The site on this MGMT family protein from Vibrionaceae posed a problem of mixed chemistry. Its helices and loops presented aromatic and aliphatic side chains beside charged and polar ones, so a binder had to cover greasy patches without stranding groups that need water or a hydrogen-bond partner.

Target sequence: MKWNQLLDLLKSSLPLGSITTYGELSDHLFGHREGGQSVRSMLQAAVDSDFTNSRFTNRVIYTNGKVADVNGQIYQLEAEGIEIKDNRVDLSKVKLVTF

Starting nanobody: EVQLVESGGGVVQPGGSLRLSCAASGFTSSNDWMYWYRQAAGIERELIASILGDRVIQYVKSVKGRFTISRDNSENTMYLQMNSLRAEDTGLYYCAKAPTLADPGRGSENWDFVYWGQGTLVTVSS

Co-folded model of the target and the binder:
């Protein structure tokens, strides 16, 4: 499964309280930033296989800071100290991980 | 240090009920992921349910509708209510907890870390 390697990357690279974006992961996996839909689908497949994987996939958001509140994402990110207002993360206040 | 202690296991007949408890100490937050796992002899440990805080709940298909995960409003205790028990539910039941910013050994060095309890035995037999 392709999502297994993606999940391992999240586990090794994203500490508690940090985030990355679908665009960053797309660039890392495919060499371009246009694969965000494919990245999102792979991350959901990981959660569908084992929903404890949501602890790691919840640290991935849209490049513009938007949070799609699935799998308890907003609740988790707020518990990790990330401020969310109107379903957006203030990107100037967070640890944004790139690859 | 974070400690997790399960209790409430025992011997019941098929169709019976048990309520497991997981008493957690060494942290002050109730906004973390907690989990129930089980392990039958000769089989890998199996996730059965998860809870984030007191509200985001997931179950595996084999227990959905029969088991209920919950947390005490006073925090630090997670429960698993098990109804309509079957022989295949027999096993050692563990609770687990993901780290938070307040916990020792938080994610600065090991991002795939969870704390584990010692387990409580559930036997479903006639």
């Amino acid at each position: 499964m392709k999502w297994n390697q993606l999940l391992d990357l999240l586990k090794s690279s994203l500490p508690l309280g940090s985030i990355t974006t679908y665009g960053e992961l797309s660039d890392h996996l495919f060499g371009h930033r246009e694969g965000g839909q494919s990245v999102r689908s792979m991350l959901q497949a990981a959660v569908d296989s084992d929903f404890t994987n949501s602890r790691f996939t919840n640290r991935v958001i849209y490049t513009n800071g938007k949070v799609a509140d699935v799998n308890g994402q907003i609740y988790q990110l707020e518990a990790e100290g990330i401020e969310i207002k109107d379903n957006r993360v203030d990107l100037s206040k967070v640890k944004l991980v790139t690859f | 240090e974070v400690q997790l202690v399960e209790s409430g296991g025992g011997v019941v007949q098929p169709g019976g009920s048990l309520r497991l408890s997981c008493a957690a100490s060494g942290f002050t937050s109730s906004n973390d992921w907690m989990y129930w796992y089980r392990q039958a002899a000769g089989i890998e440990r199996e996730l059965i349910a998860s809870i984030l805080g007191d509200r985001v709940i997931q179950y595996v298909k084999s227990v959905k509708g029969r088991f209920t995960i919950s947390r005490d409003n006073s925090e630090n205790t997670m429960y698993l209510q098990m109804n309509s028990l079957r022989a295949e539910d027999t096993g050692l039941y563990y609770c687990a907890k993901a780290p938070t910013l307040a916990d020792p050994g938080r994610g600065s060095e090991n991002w795939d870390f969870v704390y584990w309890g010692q387990g409580t035995l559930v036997t479903v037999s006639s």

Every structure and effect described here came from a computer's prediction of the interface, and none was measured. Numbering runs sequentially along each chain, without an antibody scheme. Each mutant carried two swaps in the binder and was compared with the template, the best design up to that point.

## Mutant 1: Asn31→Asp, Gly107→Phe

Asn31 in CDR1 hydrogen-bonded to target Tyr75, while Gly107 in CDR3 had no regular partner. Predicted affinity fell, and the starting template was kept. The mutant could not be placed reliably, leaving it unclear whether the new charge or the added bulk mattered.

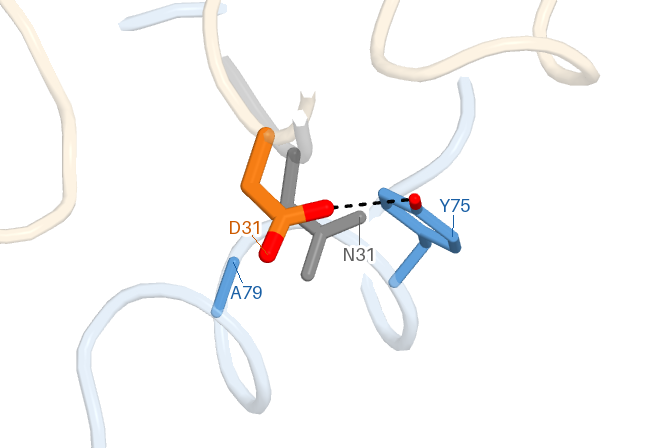
Asn31→Asp is shown by target Tyr75 and Ala79, with the old side chain gray, the new one orange and target residues blue. The close-ups each come from a single predicted structure, whose polar contacts are dashed; the text goes by what most predictions agree on, which may be fewer bonds.

## Mutant 2: Arg55→Asn, Gly107→Ala

The binder's Arg55, in CDR2, lay against target Tyr75, and Gly107 made no lasting contact. The modelled interaction got weaker, so neither swap stayed. Asn55 only grazed Tyr75, although binder Asn31 now packed there. Asparagine was probably too short to cover the ring as arginine had.

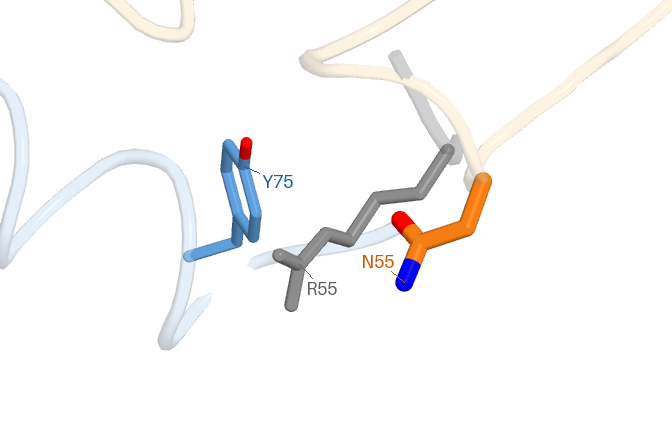
Binder Arg55→Asn is shown beside target Tyr75.

## Mutant 3: Tyr35→Asn, Leu101→Arg

Tyr35 in CDR1 rested on target Thr52, and Leu101 in CDR3 on target Leu16. Computed binding went down sharply, and the pair was dropped. No dependable complex emerged. Both swaps replaced a packing side chain with a more polar one, so either could have been responsible.

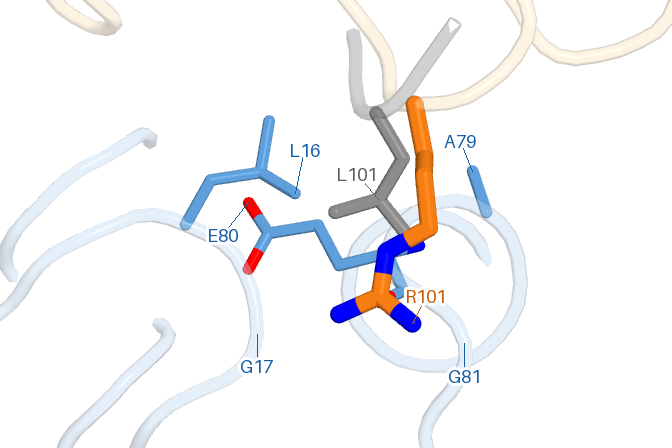
Leu101→Arg is shown near target Leu16, Gly17, Ala79 and Glu80.

## Mutant 4: Trp33→Gln, Pro99→Trp

Trp33 in CDR1 packed against target Arg55 and hydrogen-bonded to Gln76, while Pro99 in CDR3 brushed target Leu16 and Arg55. Predicted affinity fell steeply, and the template stood. The mutant's placement was uncertain. Losing the broad indole at 33 or crowding position 99 were both plausible causes.

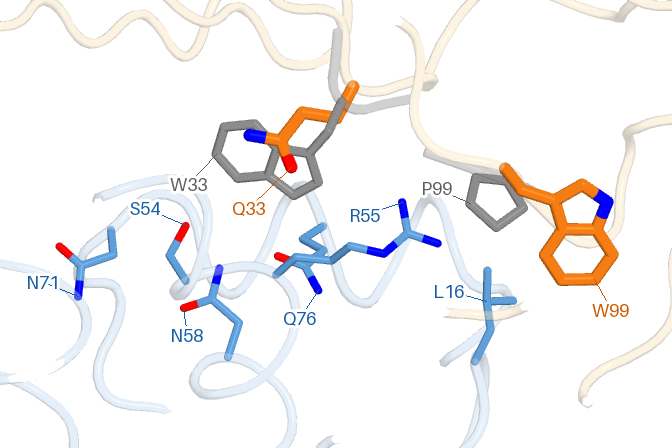
Trp33→Gln and Pro99→Trp are shown with target residues including Leu16, Arg55 and Gln76.

## Mutant 5: Asp112→Glu, Phe113→Trp

In CDR3, Asp112 formed a salt bridge with target Lys11 and touched Phe56, while Phe113 made a backbone hydrogen bond to target Arg55. Computed binding hardly moved, and the template was retained. Glu112 touched Lys11 without the salt bridge and made a backbone hydrogen bond to target Arg55, which Trp113 scarcely reached. That bond, with new packing by binder Asn31 and Leu101, may have offset the losses.

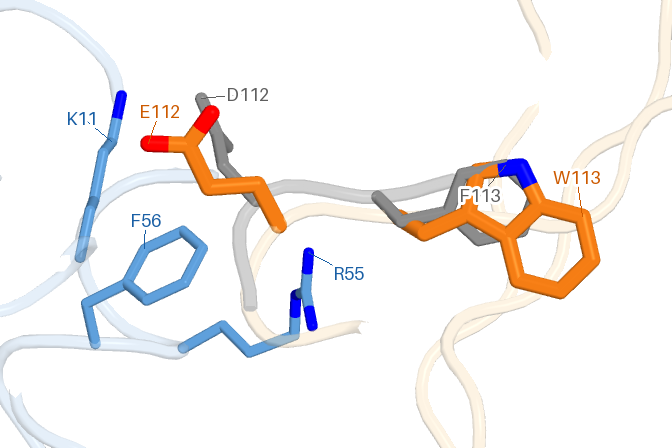
Asp112→Glu and Phe113→Trp are shown with target Lys11, Arg55 and Phe56.

## Mutant 6: Gln58→Tyr, Trp111→Leu

Gln58 in CDR2 touched target Phe51, and Trp111 in CDR3 covered target Leu14 and Pro15. Predicted affinity rose, making this mutant the template.

Tyr58 stayed on Phe51, while Leu111 met target Phe56 and made a backbone hydrogen bond to target Arg55. Binder Trp33 and Ile57 also reached Phe51, as Val56 and Val60 lost their contacts. An aromatic partner may have suited Phe51, and the smaller leucine may have let CDR3 settle, but neither swap was tested alone.

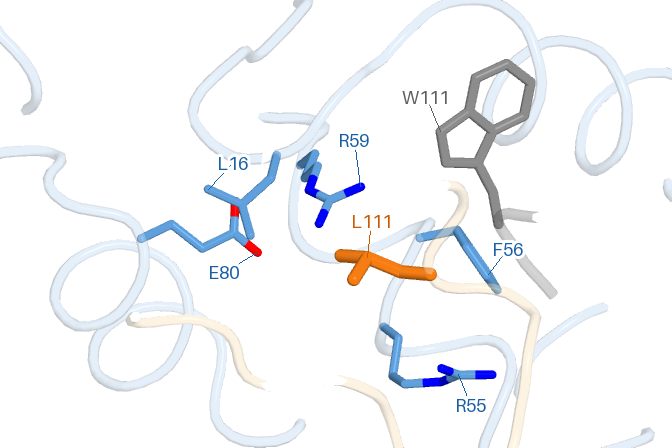
Trp111→Leu is shown near target Leu16, Arg55 and Phe56, with the earlier binder overlaid on the mutant's pose.

## Mutant 7: Trp33→Met, Leu52→Phe

Trp33 now contacted target Phe51, Arg55 and Gln76, and Leu52 in CDR2 sat against target Tyr75 and Gln76. The modelled interaction got much weaker, and both swaps were discarded. Met33 held no steady contact, while Phe52 lay on Tyr75 and Ala79. As with glutamine earlier, the likely cost was losing tryptophan's flat surface and well-placed hydrogen-bond donor.

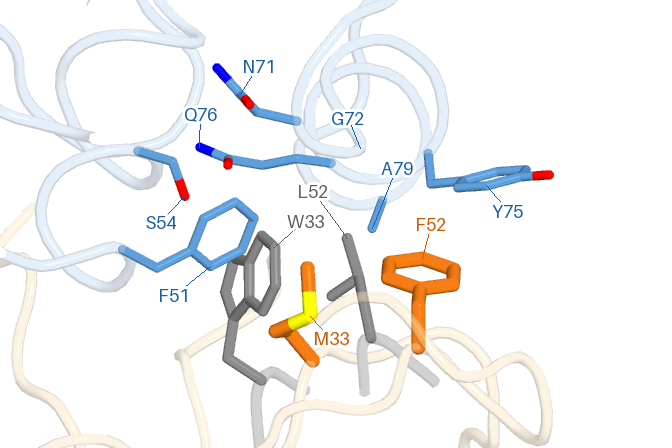
Trp33→Met and Leu52→Phe are shown with target residues including Phe51, Tyr75, Gln76 and Ala79.

## Mutant 8: Leu111→Trp, Asp112→Tyr

Leu111 engaged target Arg55 and Phe56, and Asp112 paired with target Lys11. Computed binding went far down, leaving the template in place. Trp111 spread over target Leu14, Pro15, Phe56 and Arg59, Tyr112 touched Phe56, and both made backbone hydrogen bonds to target Arg55. These broad contacts did not explain the drop, though neighbouring bulky rings may have strained the loop.

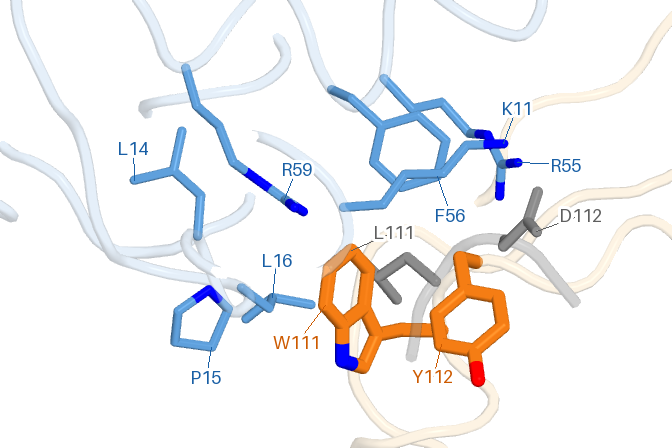
Leu111→Trp and Asp112→Tyr are shown with target residues including Lys11, Pro15, Arg55 and Phe56.

## Mutant 9: Tyr35→Met, Gly53→Asp

Tyr35 leaned on target Thr52, whereas Gly53 in CDR2 had no consistent partner. A large fall in predicted affinity ruled the pair out. No binding arrangement could be trusted. Methionine may have been a poor substitute for the ring, or position 53 may have needed glycine's backbone freedom.

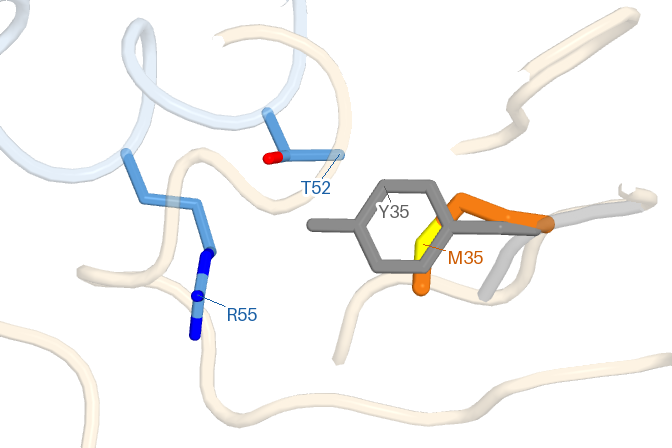
Tyr35→Met is shown by target Thr52 and Arg55, with the mutant overlaid on the template's pose.

## Mutant 10: Tyr35→Arg, Arg55→Asn

Binder Tyr35 and Arg55 packed against target Thr52 and Tyr75, respectively. The modelled interaction became far weaker, and the template was kept. As with every replacement of Tyr35, the binder found no reliable position. That pattern suggested the ring helped seat it, although a second swap was always present.

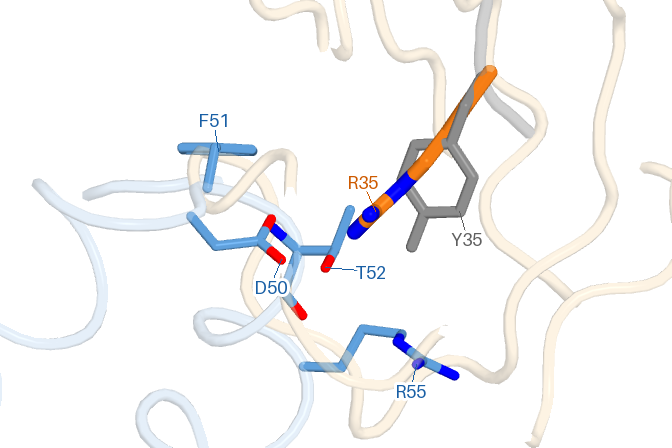
Tyr35→Arg is overlaid on the template's pose near target Asp50, Phe51, Thr52 and Arg55.

## Mutant 11: Ile57→Thr, Asp112→Gly

Ile57 in CDR2 touched target Phe51, Asn71 and Gly72, and Asp112 held its salt bridge to target Lys11. Predicted affinity stayed about level, and the template did not change. Thr57 disengaged, and Gly112 only skimmed target Arg55 and Phe56. Both old side chains seemed dispensable, perhaps because binder Val56, Leu101 and Phe113 picked up contacts.

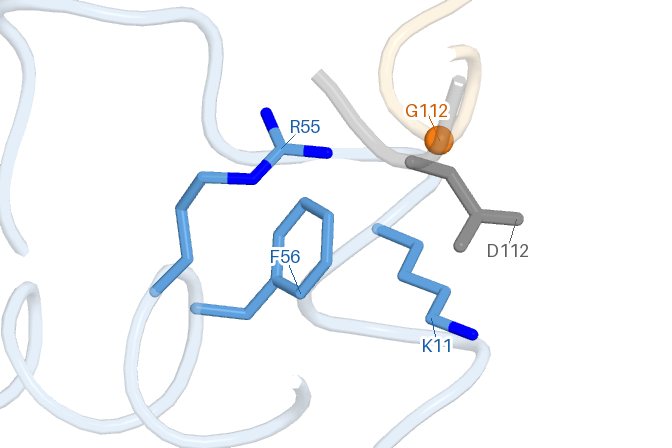
Asp112→Gly is shown with target Lys11, Arg55 and Phe56.

## Mutant 12: Ile57→Ser, Tyr58→Ile

Both CDR2 residues lay against target Phe51, with Ile57 also reaching Asn71 and Gly72. Computed binding went down, so the swaps were set aside. Ser57 lost its hold, while Ile58 still met Phe51. Since similar losses at 57 had just been tolerated, the missing aromatic ring at 58 was the likelier cause.

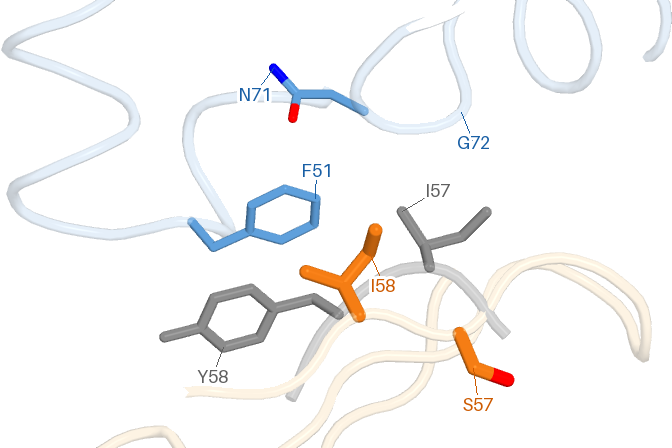
Ile57→Ser and Tyr58→Ile are shown with target Phe51, Asn71 and Gly72.

## Mutant 13: Gly53→Glu, Leu111→Ile

Gly53 lacked a stable contact, while Leu111 touched target Phe56 and made a backbone hydrogen bond to target Arg55. Predicted affinity fell heavily, and neither swap was adopted. Ile111 kept the bond but lost the packing, and Glu53 brushed target Tyr75 and Ala79. Isoleucine's branching near the backbone may have fitted poorly, or glutamate may have disturbed CDR2.

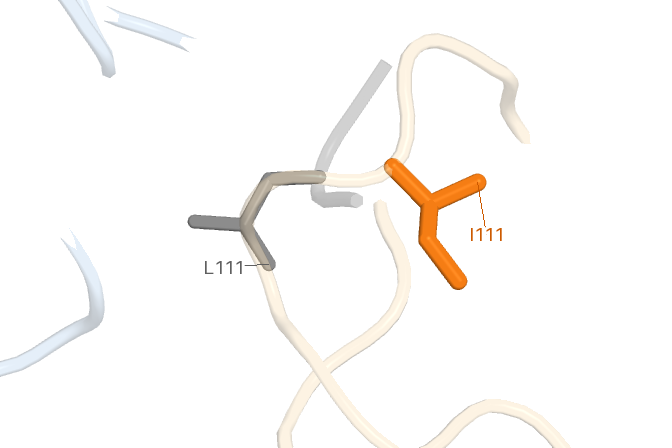
Leu111→Ile is shown with the template overlaid on the mutant's pose and no target residue close enough to draw.

## Mutant 14: Asn31→Ile, Pro104→Val

In this template Asn31 only grazed target Ala79, and Pro104 in CDR3 had no steady partner. The modelled interaction got stronger, and both swaps entered the template.

Ile31 packed against target Tyr75 and Ala79, while Val104 lightly touched target Leu16. Binder Val56, Leu101 and Phe113 gained contacts, as Leu47 and Ile57 left target Phe51. Nonpolar cover for Tyr75 and Ala79 was a plausible benefit, though removing proline could also have relaxed CDR3.

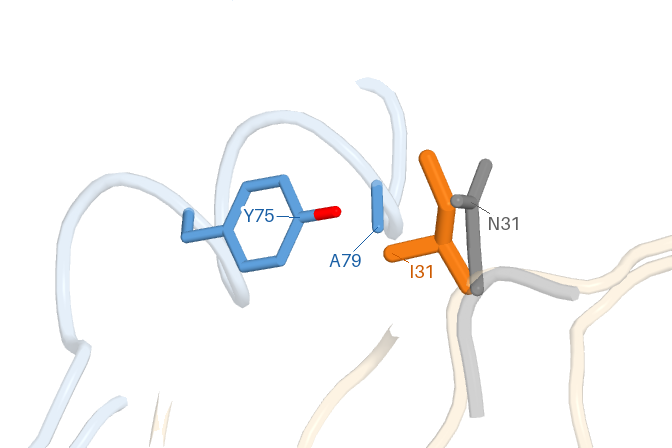
Asn31→Ile is shown with target Tyr75 and Ala79.

## Mutant 15: Ile31→Asn, Tyr58→Lys

Ile31 covered target Tyr75 and Ala79, and Tyr58 rested on target Phe51. With these swaps computed binding went down, and the template stayed. Asn31 made only glancing contact with its patch, while Lys58 still lay on Phe51. This fitted a preference for nonpolar bulk at 31 and a ring at 58, without separating the two.

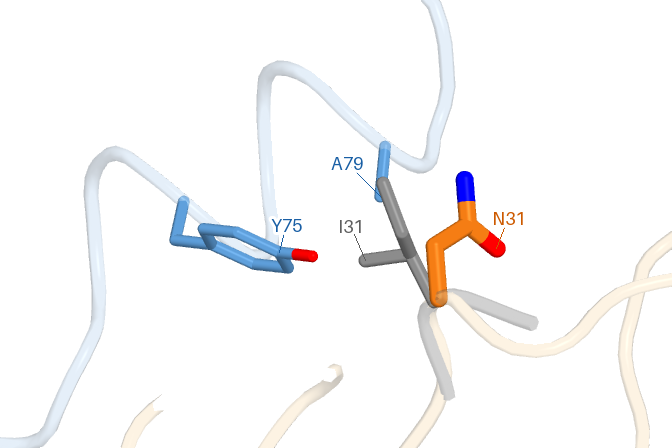
Ile31→Asn is shown with target Tyr75 and Ala79.

## Mutant 16: Gly53→Leu, Arg55→Tyr

Binder Gly53 skimmed target Tyr75, and binder Arg55 packed against it. Predicted affinity fell a long way, and the mutant was dropped. Both new side chains pressed on Tyr75, with Tyr55 adding a hydrogen bond. However, binder Ile31 lost that ring, Val56 left target Gly72, and Leu111 lost its bond to target Arg55. The added bulk may have displaced more useful contacts.

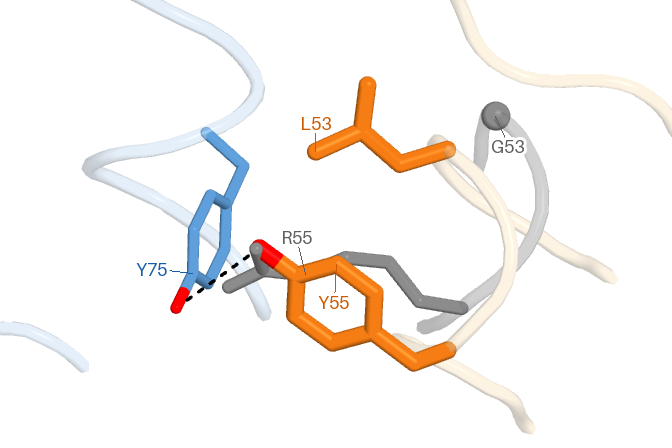
Binder Arg55→Tyr and Gly53→Leu are shown beside target Tyr75.

## Mutant 17: Ser50→His, Val56→Ala

In CDR2, Ser50 sat against target Phe51 and Val56 against target Gly72. The modelled interaction got markedly weaker, and neither swap was kept. Without a credible complex, the cause remained open. Histidine may have crowded Phe51, while alanine offered less surface for packing.

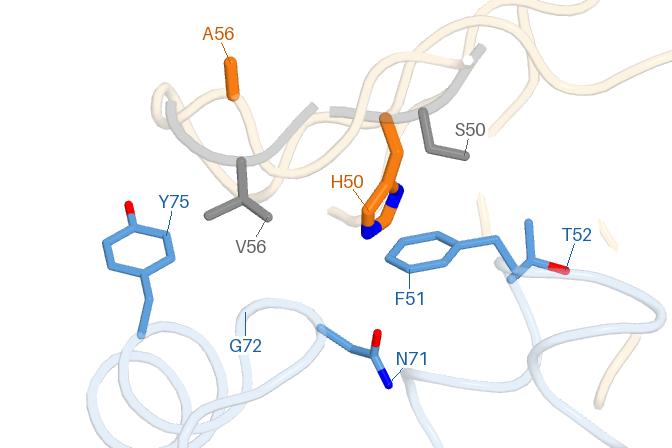
Ser50→His and Val56→Ala are shown with target residues including Phe51, Thr52 and Gly72.

## The resulting design and the target's preferences

The best design was mutant 14, which carried Asn31→Ile, Gln58→Tyr, Pro104→Val and Trp111→Leu. Its predicted affinity was far above that of the start, with moderate confidence in the modelled interface.

Final sequence: EVQLVESGGGVVQPGGSLRLSCAASGFTSSIDWMYWYRQAAGIERELIASILGDRVIYYVKSVKGRFTISRDNSENTMYLQMNSLRAEDTGLYYCAKAPTLADVGRGSENLDFVYWGQGTLVTVSS

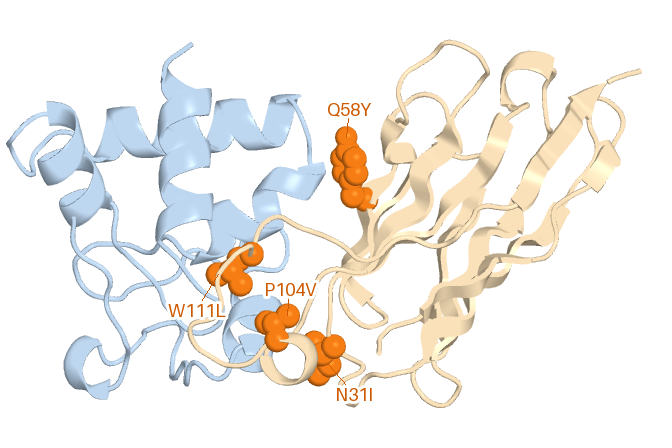
The final complex is shown with the target pale blue, the binder pale orange and the side chains that differ from the start as orange spheres.

Because swaps came in pairs, preferences at single positions remained inferences. The predictions favored aromatic binder residues at the core: Trp33 against target Phe51, Arg55 and Gln76, Tyr35 on target Thr52, and Tyr58 on Phe51, alongside the small Ser50. Around target Tyr75, they favored the binder's aliphatic Ile31 and Leu52 and its long Arg55. In CDR3 they favored leucines at 101 and 111 near target Leu16, with backbone hydrogen bonds from positions 111 and 113 to target Arg55.

Binder positions 57 and 112 tolerated some change, and the salt bridge to target Lys11 appeared optional. The predictions went strongly against every mutant that replaced binder Trp33, Tyr35 or Gly53, and against large rings at both 111 and 112. Extra bulk could add local contacts and still lower computed binding, so the predictions favored side chains that fitted without unsettling the rest of the interface.